Side-chain requirements of a minibinder against nicotinamide-nucleotide amidase

An exposed strand edge poses a mixed chemical problem: its backbone offers hydrogen bonds, but a binder that takes them up must also accommodate the surrounding side chains. On the nicotinamide-nucleotide amidase from Alphaproteobacteria, such an edge lay between a surface of small residues and a helix bearing both acidic and nonpolar groups. A 76-residue minibinder against this site was varied by a script, one substitution at a time, and each mutant was compared with the best design so far, termed the baseline. All structures and changes in binding were computed, and none was confirmed by measurement.

The target sequence was: MKSDGEGGGGPAETLSPALPTSTEEAAEALLKLCCDADLKLATAESCTGGLLASLLTDVEGASHAFERGFVVYSEDAKCDLLGIAREKIDGCGAVSRDVAIAMAEGAIANSEADIALAVTGYAGSAPPGDKPGLVHFGCARRGGATRHREEHFGDIGRGPIRLEAIAVALDMMREAVDAG

The starting binder sequence was: SNAAERSRLMSELFKAFMRFLLRFVYDGDVQFKKDGRVKIILLRRDPDDDDGSSERQVRDFDNAADGLAYIRAQLQ

Modelled complex:
Amino acid sequence: MKSDGEGGGGPAETLSPALPTSTEEAAEALLKLCCDADLKLATAESCTGGLLASLLTDVEGASHAFERGFVVYSEDAKCDLLGIAREKIDGCGAVSRDVAIAMAEGAIANSEADIALAVTGYAGSAPPGDKPGLVHFGCARRGGATRHREEHFGDIGRGPIRLEAIAVALDMMREAVDAG
Amino acid sequence: SNAAERSRLMSELFKAFMRFLLRFVYDGDVQFKKDGRVKIILLRRDPDDDDGSSERQVRDFDNAADGLAYIRAQLQ
């Protein structure tokens, strides 16, 4: 049961990566929008290992707008902390459209957030038949529809895959703020 | 400002939390309450514990600074 290649980013690898200026600016803009609209955010991360939450908490405004961050590497944690039915994970796989949607909806149901972003994918190694760079996103808004994206970033390395995933996540959350 | 300082502490706490999860093989969440309190839920990933009895560890702190100190102490 191990460890490294498992859709989960280790904090040690990414504790202080240099983020693109555009990514930092997107996070700042998102938090400003959330503060202005009195919206709270939550994150549910597997392959990004908490990096999305780490970015969001590093932005002024997080004390008003960031409600909680789930880091759910294991299937057990997805079930326990996010309320996802075991059968869904067994049937769809942890890296799938349905599980990404369920993670986002579970993050809403198990928090006080108005918007939740879920990320599950292969940032490192992938099982046979899949490739690193496959990442599914769910973005749920309380009382609204849940949006999904599937991205294929390519086998470009764990760090670059995670950075691409963070950019997509921020864009989806901004869209969720705009849709209200 | 207090809001800026709290955001900085939240960031440091979340970074320390990520280190803890990786080092000790945990999942979990960190919750930032409106009144400044912090709750941390830790769920150990025990490969030999597949009867569905994973133990939740719940810790409540008055503020982010206390939560951060707790996690850092575990990482010592």
């Amino acid at each position: 049961m191990k460890s490294d290649g498992e859709g989960g980013g280790g904090p040690a690898e990414t504790l202080s990566p240099a983020l693109p200026t555009s990514t930092e600016e997107a996070a700042e803009a998102l938090l400003k929008l959330c503060c202005d609209a009195d919206l709270k955010l939550a994150t549910a991360e597997s392959c990004t290992g908490g990096l999305l939450a780490s970015l969001l908490t590093d932005v002024e405004g997080a004390s008003h707008a960031f409600e909680r961050g789930f880091v759910v590497y294991s299937e057990d944690a997805k079930c326990d902390l996010l309320g996802i039915a075991r059968e869904k994970i067994d049937g769809c796989g942890a890296v799938s459209r349905d599980v990404a949607i369920a993670m986002a909806e579970g993050a809403i149901a198990n928090s006080e957030a108005d918007i939740a972003l879920a990320v599950t994918g292969y940032a490192g190694s992938a099982p046979p038949g899949d490739k690193p760079g496959l990442v599914h996103f769910g973005c749920a808004r309380r009382g609204g529809a849940t949006r999904h994206r599937e991205e294929h970033f390519g086998d470009i390395g764990r760090g670059p895959i995670r950075l691409e995933a963070i950019a997509v996540a921020l864009d989806m959350m901004r869209e969720a703020v705009d849709a209200g | 400002s207090n809001a800026a300082e709290r955001s900085r502490l939240m960031s440091e706490l979340f970074k320390a939390f990520m280190r803890f999860l990786l080092r000790f093989v945990y999942d979990g969440d960190v919750q930032f309450k409106k009144d400044g309190r912090v709750k941390i839920i830790l769920l150990r990933r025990d490969p030999d514990d597949d009867d569905g009895s994973s133990e939740r560890q719940v810790r409540d702190f008055d503020n982010a600074a206390d939560g951060l100190a707790y996690i850092r102490a575990q990482l010592q």

In the starting model, the binder's first strand paired with the backbone of target E67, G69 and V71. Its first helix lay to one side, and its other strands reached toward target A77 and D80.

The first mutant carried F14W, which replaced a phenylalanine of the binder's first helix that rested on target G50, A53, S54, G69 and V71. This binder was predicted to engage the target far less tightly than the baseline. The tryptophan kept most of that packing and hydrogen-bonded to the G50 backbone, but binder M10, F17 and R56 lost contacts. The larger ring probably could not be housed without displacing its neighbours.

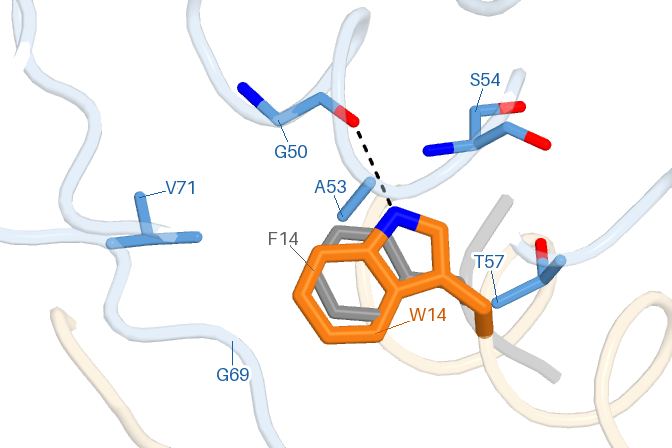
F14W beside target G50, A53, S54, G69 and V71, with the old side chain in gray, the new one in orange and target residues in blue. Here and below, any dashes link polar atoms that lie close in one sampled model; the text follows the consensus of the predictions, so the two can differ.

F14L placed a smaller, aliphatic residue at the position facing the same patch. If it were made, binding would probably be severely compromised. The complex could not be modelled reliably, so the suggestion that leucine covered too little of the patch rested on chemistry alone.

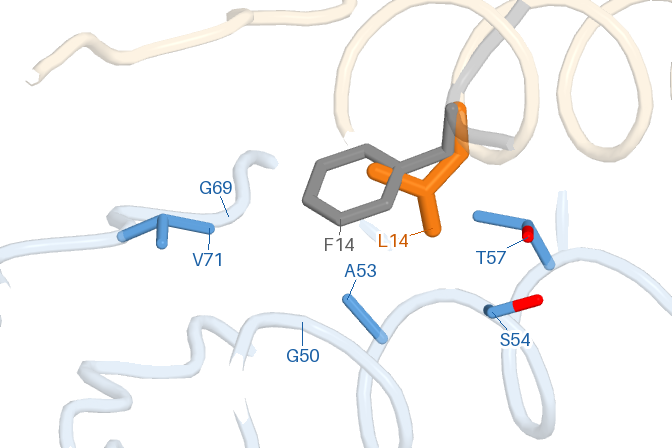
F14L, laid onto the earlier design's pose, with target G50, A53, S54, G69 and V71.

One helical turn along, M18V replaced a methionine that lay against target G50 and L51. This variant was predicted to perform far worse than the baseline. No dependable binding arrangement emerged. Valine may have lacked the reach of methionine, and its branching near the backbone is also less favourable in helices.

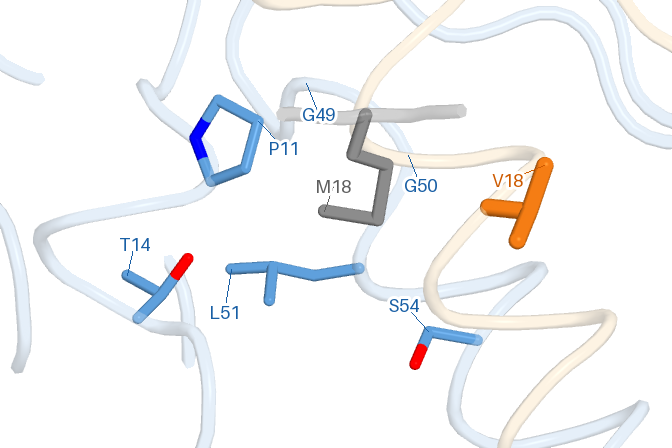
M18V, superposed on the earlier design's pose, with target G49, G50, L51 and S54.

R56Y, in the binder's third strand, replaced an arginine that formed a salt bridge with target D80 and a hydrogen bond to its backbone. The mutant was expected to bind less tightly than the baseline. Tyrosine retained the backbone bond and leaned on target D80 and L81, but this packing apparently did not repay the loss of the charge pair.

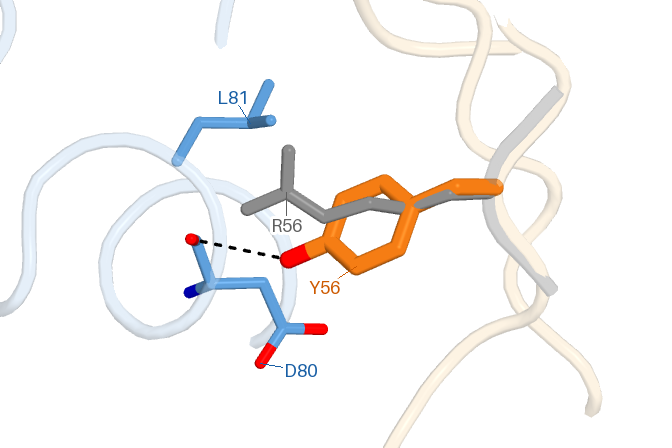
R56Y with target D80 and L81.

F14I substituted isoleucine for the ring that spanned target G50, A53, S54, G69 and V71. Were it made, binding would probably be greatly weakened. Isoleucine reached only A53 and S54, and binder M10, F17 and Q31 also lost contacts. Together with the tryptophan and leucine mutants, this suggested that the patch selected for size and flatness as well as hydrophobicity.

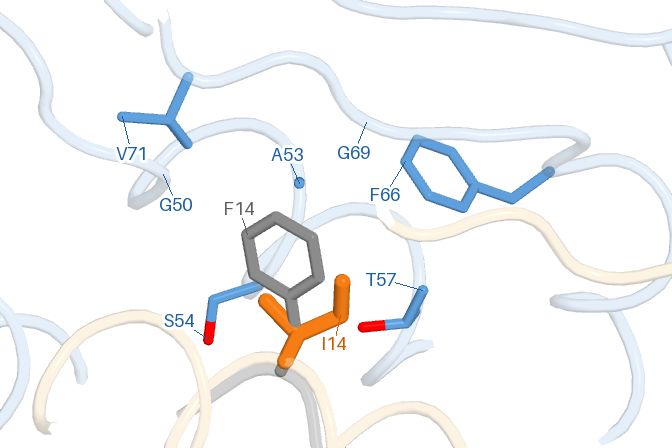
F14I with target G50, A53, S54, F66, G69 and V71.

Near the start of the binder's first helix, S7Q lengthened a serine that hydrogen-bonded to the backbone of target S63. In the predictions, the variant performed better than the baseline, and S7Q was carried forward. Glutamine bonded to the backbone of target V59, G61 and A62 and lay against E60 and A62. Its longer, flexible side chain probably brought an amide within reach of backbone groups inaccessible to serine.

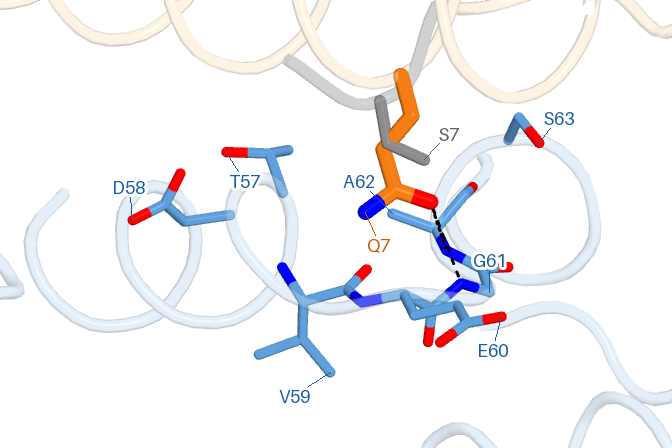
S7Q with the target segment from T57 to S63.

On this new baseline, S11E replaced a helical serine that sat against target T57 and D58 and hydrogen-bonded to D58. The resulting binder was predicted to engage the target much less tightly. Although no trustworthy model of the complex was obtained, a plausible cause was that glutamate removed a hydrogen-bond donor and pushed a negative charge toward D58.

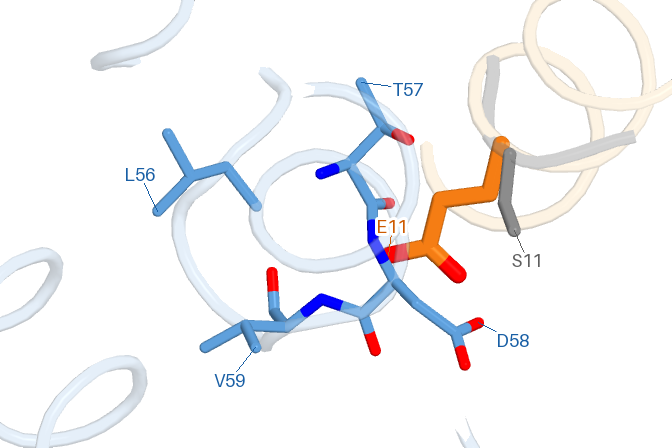
S11E, laid onto the earlier design's pose, with target L56, T57, D58 and V59.

L43T altered a leucine of the binder's second strand that contacted target A77 and D80. If it were introduced, binding would probably suffer greatly. Threonine only grazed target L81. Binder F14 lost its contact with target G69, and binder R56 its bond to the D80 backbone, although binder D29 gained a salt bridge with target R68. The shorter, more polar residue seemed to leave the sheet poorly supported against the target helix.

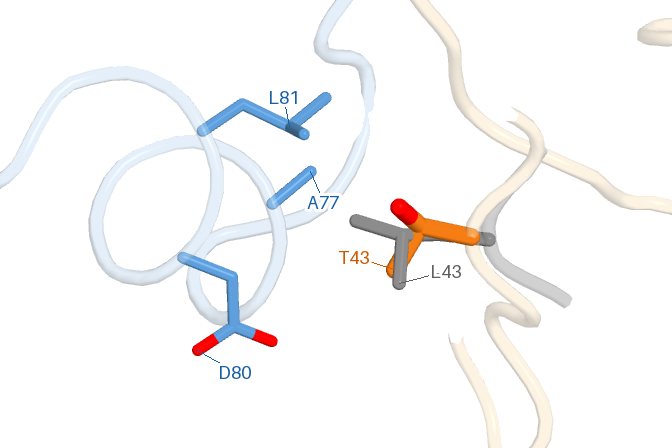
L43T with target A77, D80 and L81.

S54V changed the binder's own S54, a loop residue in marginal contact with target D80. The variant's computed performance was far worse than that of the baseline. Valine scarcely reached target D76, and the hydrogen bonds from binder Q31 to target R68 and from binder R56 to the D80 backbone disappeared. With so little direct contact, the cost may have arisen from a change in loop shape.

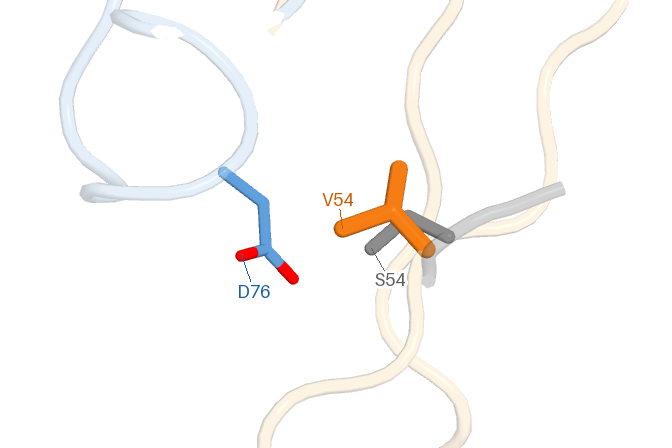
S54V with target D76, the old binder laid onto the new pose.

Q7Y exchanged the glutamine that bonded to the backbone of target V59, G61 and A62 for tyrosine. The binder bearing it was predicted to hold the target far less tightly than the baseline did. Its placement on the target remained uncertain, but a bulky, rigid ring was presumably unable to reproduce the bonds of a flexible amide.

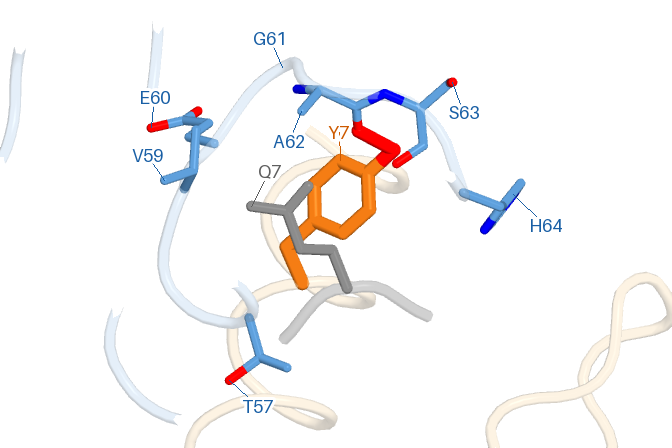
Q7Y with target T57 and the loop from V59 to H64.

S54F put an aromatic ring in place of the binder loop serine that brushed target D80. With this substitution, binding would probably be badly impaired. Phenylalanine likewise made only glancing contact with D80, while binder R56 lost its bond to that residue's backbone. Since valine caused the same loss, a small polar residue here may have helped to position R56.

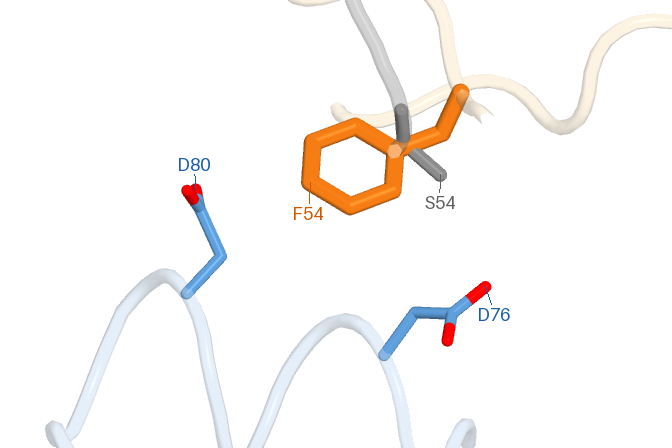
S54F with target D76 and D80.

R19W replaced a helical arginine that had touched target L15 in the starting model but had no persistent partner in the baseline. This variant was predicted to perform worse. Tryptophan found no stable partner either, and the only new interaction was a salt bridge between binder D29 and target R68. The contacts did not explain the decline.

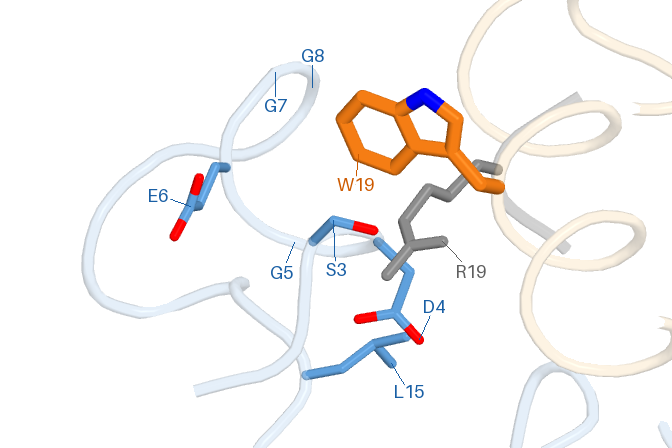
R19W with target L15 and the segment from S3 to G8.

L43Y enlarged the binder leucine that rested on target A77 and D80. The mutant was expected to engage the target less tightly than the baseline. Tyrosine spread over target D76, A77, D80 and L81, and the salt bridge from binder D29 to target R68 appeared again. Broader contact was thus no guarantee of improvement, perhaps because the ring shielded acidic groups from water without compensating them.

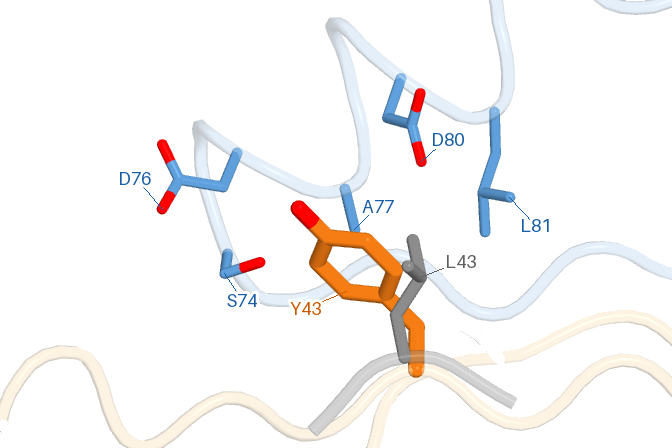
L43Y with target S74, D76, A77, D80 and L81.

In the binder's pairing strand, F32R replaced a phenylalanine that lay against target F66 and shared a backbone hydrogen bond with E67. If it were made, binding would probably be severely weakened. No reliable pose was found. Arginine could in principle keep the backbone bond, so the exchange of aromatic packing for a charge was the likelier cause.

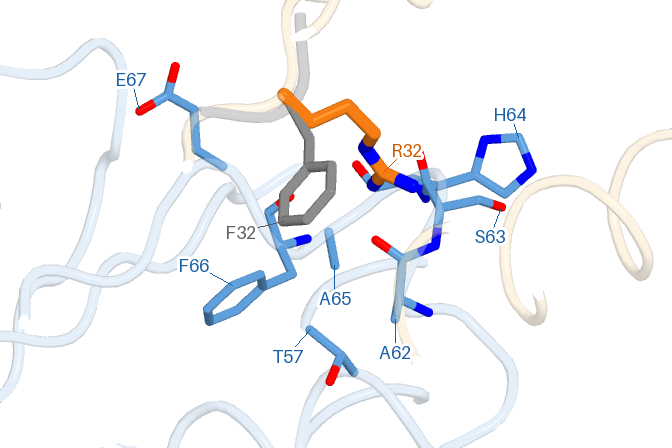
F32R, superposed on the earlier design's pose, with target T57, A62, S63, F66 and E67.

In the same strand, D29S replaced an aspartate that contacted target F70. The variant was predicted to perform better than the baseline, and the substitution was retained. Serine kept the F70 contact and hydrogen-bonded to target R68, while binder Q31 gained packing and a hydrogen bond with target E67. Binder Q7 shifted to the backbone of target T57, giving up V59, E60 and G61. A small neutral residue may have let the strand settle more favourably, even though it could not pair charges with R68.

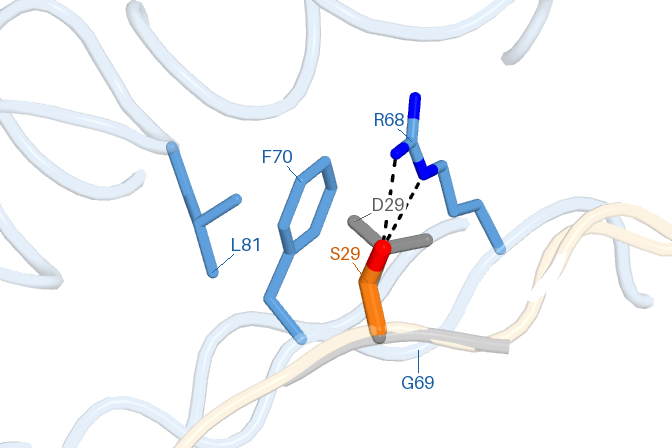
D29S with target R68, G69, F70 and L81.

The best design overall combined S7Q and D29S. It was predicted to bind better than the starting design, and its interface was modelled with confidence.

Its sequence was: SNAAERQRLMSELFKAFMRFLLRFVYDGSVQFKKDGRVKIILLRRDPDDDDGSSERQVRDFDNAADGLAYIRAQLQ

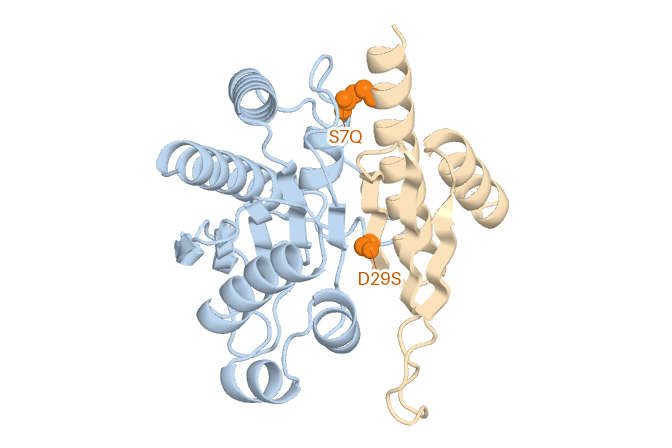
The whole final complex, with the target in pale blue, the binder in pale orange and the side chains changed by S7Q and D29S as orange spheres.

Taken together, the predictions favoured a binder whose G28, V30 and F32 paired with the target's strand edge, flanked by closely fitted hydrophobic residues: phenylalanine at binder positions 14 and 32, methionine at 18 and leucine at 43. Among the binder's polar positions, they favoured a flexible amide at 7, serine at 11 beside target D58, a small neutral hydroxyl at 29 beside target R68, and arginine at 56 opposite target D80. Binder D27 bonded to target Y73 and S74, and binder K15 paired with target D58, although neither position was varied.

The predictions disfavoured larger or aliphatic replacements for binder F14, shorter branched residues at 18 and 43, tyrosine at 7, 43 or 56, a negative charge at 11 and a positive one at 32. They also favoured keeping binder R19 and S54, where the hydrophobic substitutions tried were costly despite little direct contact with the target.